Substitutions in a nanobody designed against a DUF5615 protein

The target is a DUF5615 domain-containing protein from unclassified Acidobacteriota.

Target sequence: MKFKVDENLPAEHAAMLRDAGHEADTVADQRLTGSDDAALFERCQAEGRILLTLDLDFGSVQAYPPKSHFGIVVFRSRTQDKPTLIALLNRLLPVFRNRSPKQQLWIVENDRVRYREE

Starting nanobody, numbered sequentially along the chain: QVQLVESGGGLVQTGGSLRLSCAASGRTDSIYEMGWFRQAPGKEREFVSSIYLRTGSTFYANSVKGRFTISRDNAKNTVYLQMNSLKAEDTAVYYCAASVNIPIGLLRPEYADYWGQGTQVTVSS

Backbone model:
Amino acid sequence: MKFKVDENLPAEHAAMLRDAGHEADTVADQRLTGSDDAALFERCQAEGRILLTLDLDFGSVQAYPPKSHFGIVVFRSRTQDKPTLIALLNRLLPVFRNRSPKQQLWIVENDRVRYREE
Amino acid sequence: QVQLVESGGGLVQTGGSLRLSCAASGRTDSIYEMGWFRQAPGKEREFVSSIYLRTGSTFYANSVKGRFTISRDNAKNTVYLQMNSLKAEDTAVYYCAASVNIPIGLLRPEYADYWGQGTQVTVSS
């Protein structure tokens, strides 16, 4: 799968996705740092990429209808420190092997992924 | 909606066996994990066992490992708990639970979206 890793996530997430056999860009790699949410979203759709982010604003199904995008994955762990986010992606990688977030909003909690299609 | 119906509880002597069943109906294609919790009088509901319906991966509380076996029949939307070598401390109401969220950690009561009504298991000496 193809991913865009938002600037608010650890840069290690892109390397982890690549090591798992996916394609991954970061906002920093694209020199998009400081871009607003709408511009980042539009770039993801133009590139056919799944967005990974900590920004809960991307969790609005009204603003970002699931059927209109390649997938949005919002990390909502109890703490947002780097070790927690790295561990969380490690547990999420096996799920990506068998399931795509395409046309879905995923909310990734410590032990569960909640998702919406509408 | 999902409905869960347990069966197979009863009275059994120490060292005996029981097999619990939990049949799911409704939107069963949305279920990712099913499992069993139990609650003894005056205690909190505790995890017993669970199974991922997509992969068949199984999980057990330390107190039941080696004695209990969880299994599934996806064609019947049913999970089973085979309970062997029963002890007095296994006496409880056993509840079936289901989660429609994708599991990336342990099944806990707050993550169970649906519950059965419970079935009594009583182990006498």

All structures and effects on binding described here are computational predictions, not measurements.

The predicted effect of L106F, in the binder's CDR3 loop, is detrimental to binding. Neither the starting design nor this aromatic mutant can be placed reliably on the target, so no contacts explain the difference. The starting design remains the parent sequence, the best design so far and the basis for the next mutant.

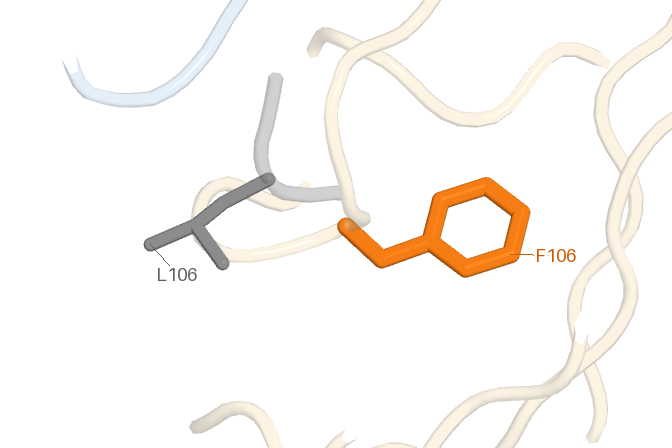
L106F, with the old side chain in gray and the new one in orange; target residues, blue in the close-ups, are too distant to be drawn here. Throughout, dashed lines are the polar contacts of just the one model drawn; only those that persist from model to model count as bonds in the text.

Introduced into CDR3, G105D is a predicted setback for binding. Aspartate adds charge and restricts a backbone that glycine leaves flexible, but the binding mode is still uncertain and neither property can be singled out. Gly105 stays.

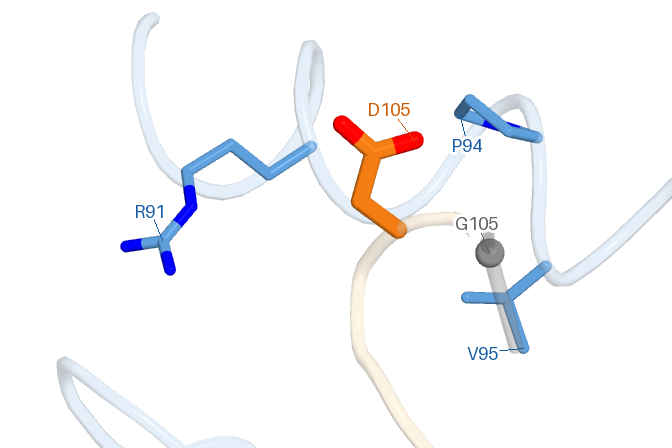
G105D, with the parent laid onto the mutant's pose, and target Arg91, Pro94 and Val95.

Think of S99R as a downgrade to modelled binding. A small hydroxyl side chain in CDR3 gives way to a long cationic one, with no dependable complex to show why this hurts. Ser99 is retained.

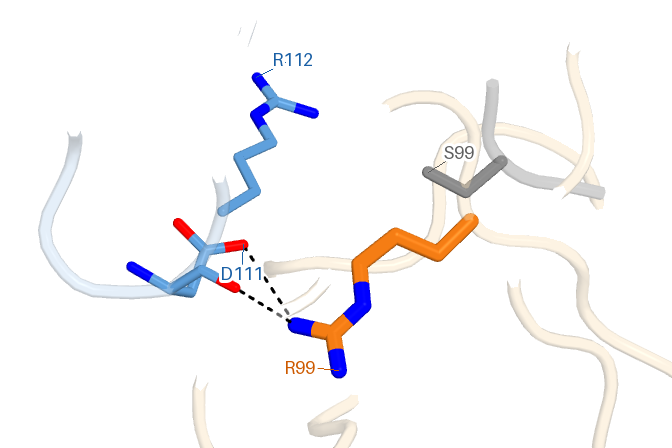
S99R with target Asp111 and Arg112.

Introduced into the binder, L107K compromises the predicted affinity. This CDR3 substitution trades a hydrophobic side chain for a charged one, but the interface remains unresolved and the cause unknown. It is dropped.

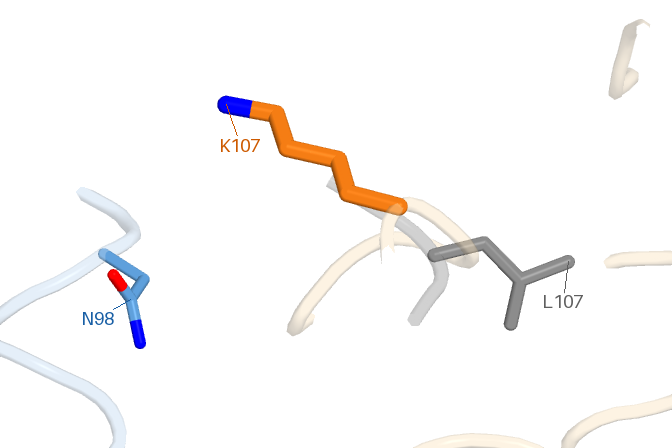
L107K, with the parent laid onto the mutant's pose, and target Asn98.

The binder bearing I104F is expected to stick to the target less well than the parent sequence. An aromatic ring may suit this CDR3 position less than a branched aliphatic chain, although neither design docks clearly enough to tell. Ile104 stays.

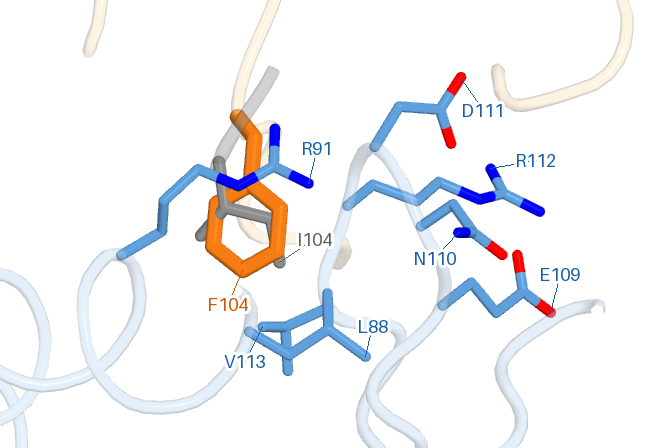
I104F with target Leu88, Arg91 and Glu109 through Val113.

The computed effect of Y32W on binding is favorable, and the nanobody now takes up a well-defined position on the target. In CDR1, Trp32 rests against target Arg99 and forms a hydrogen bond with target Tyr115. The indole offers a broader face than tyrosine for an arginine to lie against, along with an NH donor, and this combination may help anchor the complex. The mutant becomes the parent sequence.

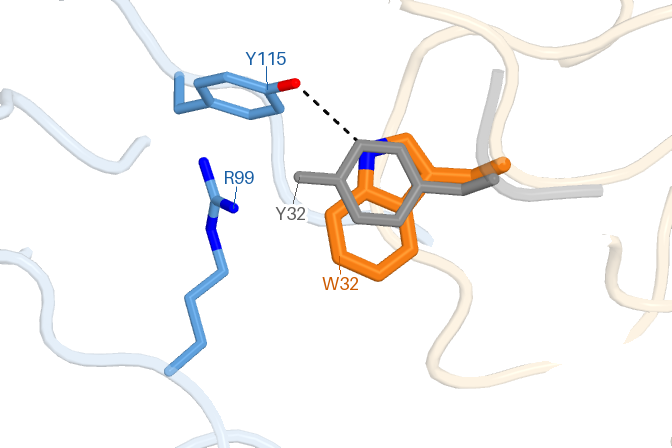
Y32W with target Arg99 and Tyr115.

Introduced into this binder, E33R is a severe setback for predicted binding. Glu33 in CDR1 forms a salt bridge with Arg112, on a strand of the target, whereas the mutant has no reliable binding mode. Reversing the charge probably turns an attraction into a repulsion. Glu33 is kept.

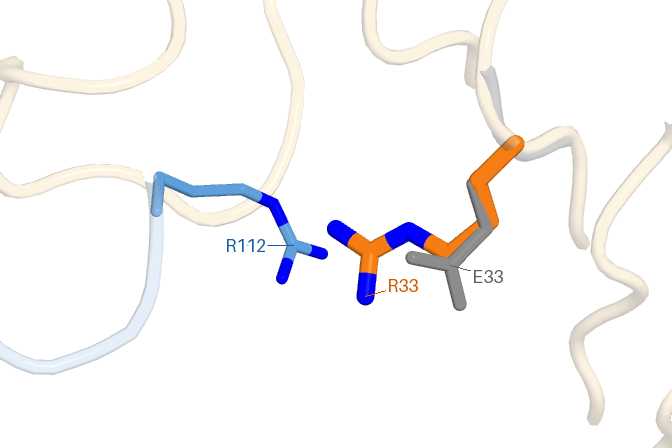
E33R, with the mutant laid onto the parent's pose, and target Arg112.

Think of S99F as a large downgrade to modelled binding. The binder's Ser99 hydrogen-bonds to target Arg112, and with phenylalanine in its place the complex becomes uncertain. Since arginine also fares poorly here, the position seems to call for a small side chain, perhaps specifically a polar one. The substitution is discarded.

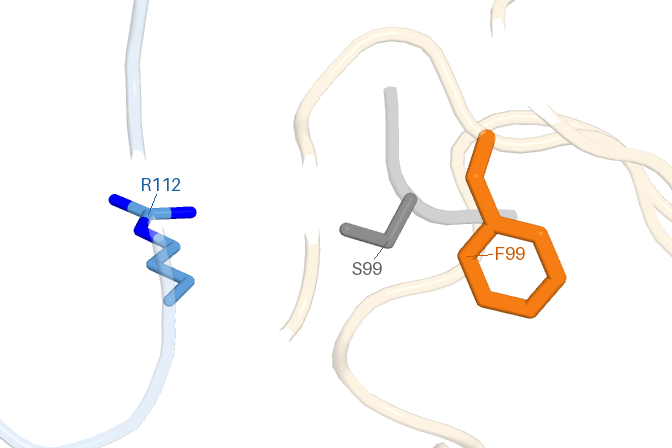
S99F with target Arg112.

Introduced into CDR3, N101A improves the predicted affinity. Alanine lies against target Arg112 and Arg114 just as asparagine does, while the binder's neighboring Ile102 loses its contact with target Trp106. These contacts do not explain the gain. One possibility is that a methyl group fills the space without the cost of stripping water from an amide. N101A joins Y32W in the parent sequence.

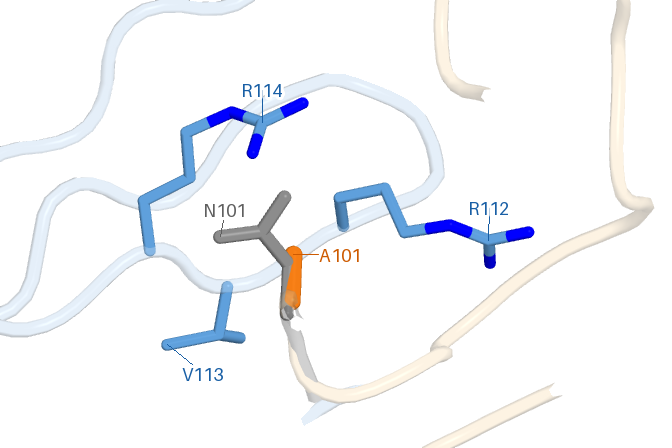
N101A with target Arg112, Val113 and Arg114.

The binder bearing E33T is predicted to hold the target more weakly than the parent sequence. Short, neutral threonine gives up the salt bridge to target Arg112 and finds no lasting partner. CDR3 also loses polar links, from Gly105 to target Arg112, Tyr111 to target Asp111, and Asp113 to target Arg114. New packing of Ile102 against target Arg99 and Trp106, and of Ile104 against target Asn110, apparently fails to compensate. Together with E33R, this suggests that the negative charge of Glu33 matters, and it stays.

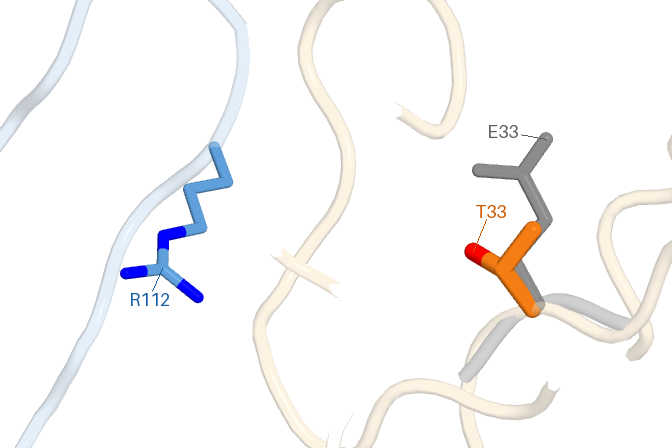
E33T with target Arg112.

The modelled effect of G105V on binding is strongly detrimental. The main chain of the binder's Gly105 hydrogen-bonds to the backbone of target Asp111 and to target Arg112, whereas the valine mutant cannot be docked with confidence. Aspartate is unfavorable here too, so this close approach probably depends on glycine's small size or conformational freedom. Gly105 is retained.

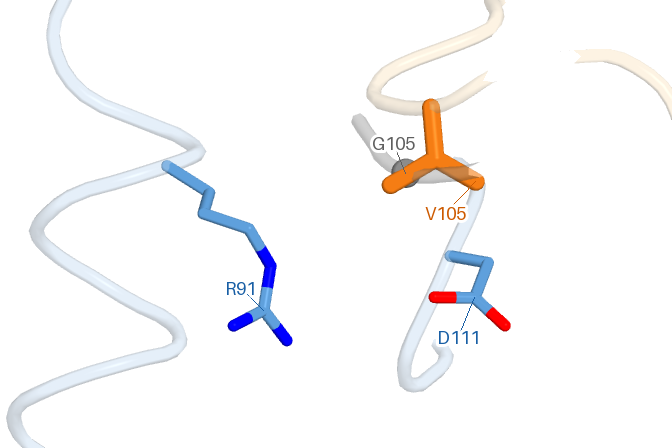
G105V with target Arg91 and Asp111.

Introduced into CDR3, I102E is a setback for computed binding. Ile102 sits against target Val95, Val113 and Tyr115, a largely hydrophobic patch spanning helix and strand. Glutamate preserves the main-chain hydrogen bond to Val113 and the packing against Tyr115, and adds a salt bridge to target Arg99 and a hydrogen bond to Tyr115. However, it no longer packs against the valines, and the binder's Trp32 loses its own hydrogen bond to Tyr115. The new polar contacts seem to be worth less than what they displace, and Ile102 stays.

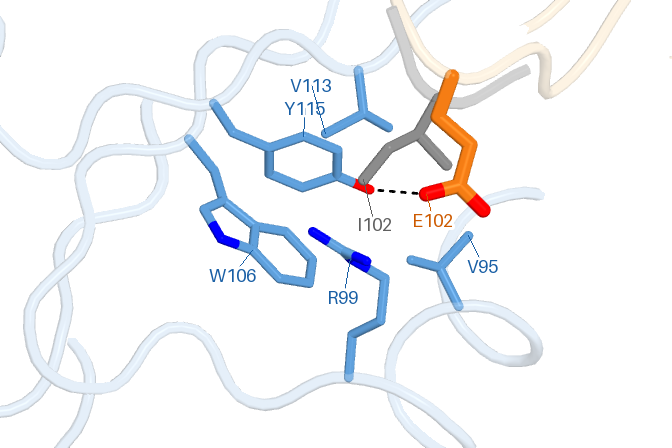
I102E with target Val95, Arg99, Trp106, Val113 and Tyr115.

Think of L106F, now made in the Y32W/N101A background, as neutral for predicted binding. Leucine and phenylalanine both only graze target Asp111 and Arg112, so the ring probably has little to engage. The same substitution is unfavorable in the starting design, a reminder that an effect can depend on the surrounding sequence. It is not carried forward.

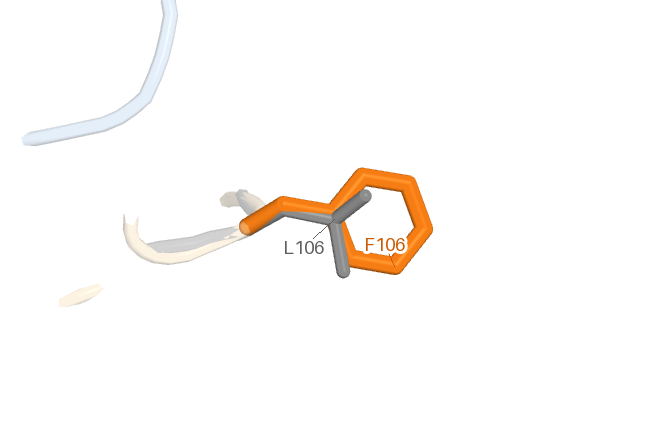
L106F, with no target residue near enough to be drawn.

Introduced into the binder, I104T lowers the expected affinity. Ile104 nestles against target Arg91, Asp111, Arg112 and Val113, while its main chain hydrogen-bonds to Arg91 and to the backbone of Asp111. Threonine keeps the Asp111 contacts and adds hydrogen bonds to the target backbone at Asp111 and Arg112, but loses the other packing and the bond to Arg91. With phenylalanine also unfavorable, a medium-sized aliphatic side chain appears to fit best. Ile104 is kept.

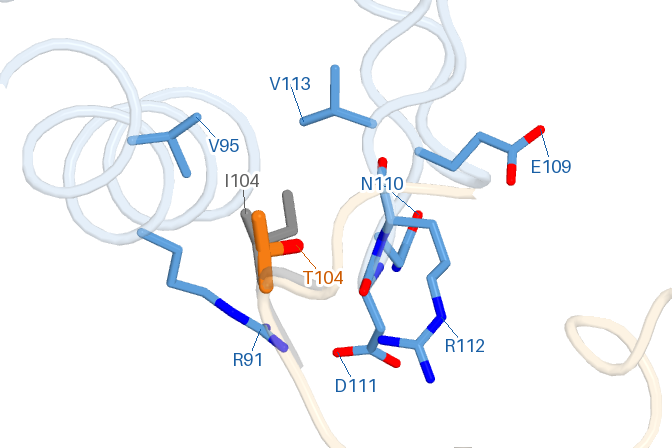
I104T with target Arg91, Val95 and Glu109 through Val113.

The binder bearing Y111D is predicted to stick to the target better than the parent sequence. In CDR3, Tyr111 hydrogen-bonds to target Asp111 and leans on both that residue and target Arg112. The new aspartate gives up the hydrogen bond but stays against Arg112 and forms a salt bridge with it. The main chain of the binder's Leu106 also gains a hydrogen bond to this arginine. These gains apparently outweigh placing a carboxylate near the like charges of target Glu109 and Asp111. Y111D enters the parent sequence.

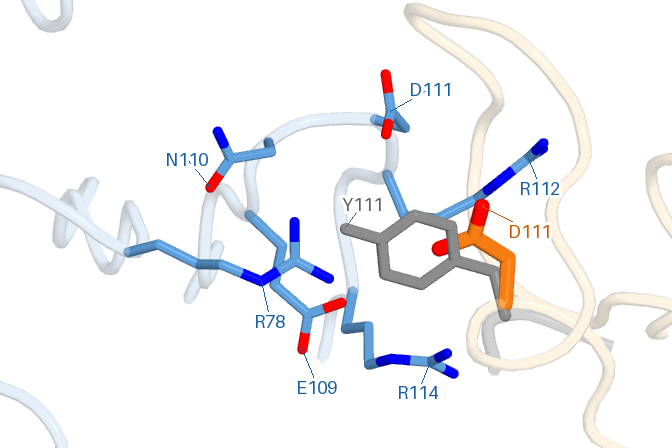
Y111D with target Arg78, Glu109, Asn110, Asp111, Arg112 and Arg114.

The predicted effect of L106M on binding is favorable. Both leucine and methionine hydrogen-bond to target Arg112 through the main chain, so the contacts offer no explanation. The unbranched, flexible methionine may simply be easier for the loop to accommodate than leucine or phenylalanine. The substitution is carried forward.

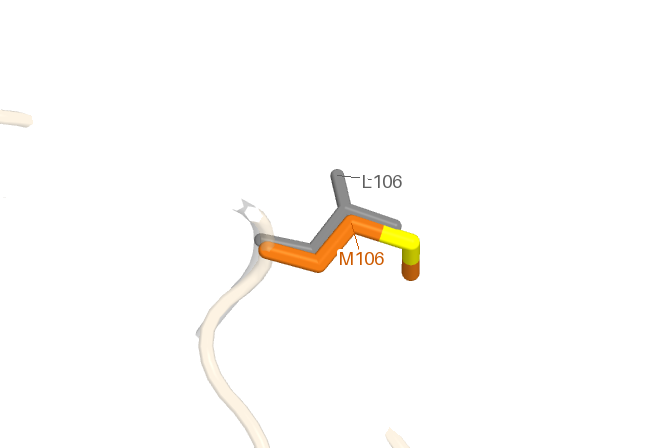
L106M, with no target residue near enough to be drawn.

Introduced into this binder, R108F is a major setback for modelled binding. Arg108 in CDR3 forms a salt bridge with target Asp111, on a loop. Phenylalanine cannot pair with a carboxylate in this way, and the mutant has no well-defined placement on the target, suggesting that the ion pair helps hold CDR3 in position. Arg108 stays.

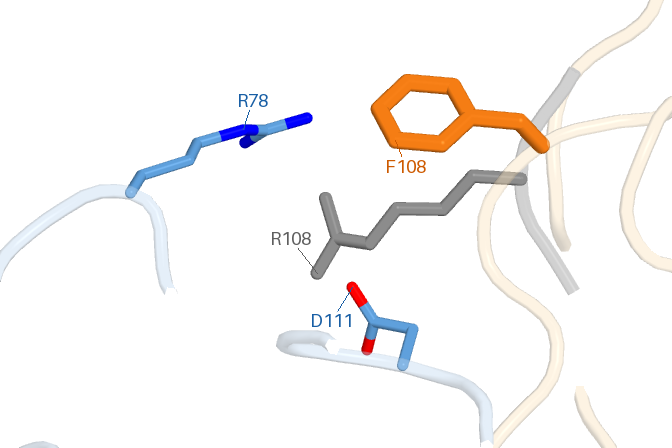
R108F with target Arg78 and Asp111.

The best design overall is Y32W/N101A/L106M/Y111D, which has a confidently modelled interface and is predicted to bind far better than the starting nanobody.

Final sequence: QVQLVESGGGLVQTGGSLRLSCAASGRTDSIWEMGWFRQAPGKEREFVSSIYLRTGSTFYANSVKGRFTISRDNAKNTVYLQMNSLKAEDTAVYYCAASVAIPIGMLRPEDADYWGQGTQVTVSS

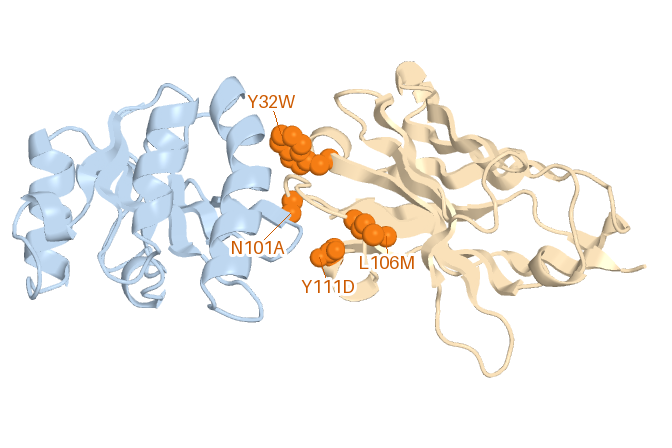
The final complex, with the target in pale blue, the binder in pale orange and the side chains that differ from the start as orange spheres.

Against this target, the predictions favor a CDR3 that pairs backbone to backbone with the exposed strand and its preceding loop: binder Ile102 with target Val113, and binder Ile104 and Gly105 with target Asp111. Aliphatic side chains at binder positions 102 and 104 supply the packing, supported by glycine at 105 and small residues at 99 and 101. In CDR1, tryptophan at 32 suits target Arg99 and Tyr115. Methionine is preferred at binder position 106, for reasons that remain unclear.

Around this core, the predictions favor complementary charges. Binder Glu33 and Asp111 meet target Arg112, binder Asp113 meets target Arg114, binder Glu110 meets target Arg78, and binder Arg108 meets target Asp111, although no mutant tests the binder's Glu110 or Asp113. The predictions argue against removing the charge at binder positions 33 or 108, adding bulk at 99, 104 or 105, and trading the hydrophobic packing at 102 or 104 for extra polar contacts.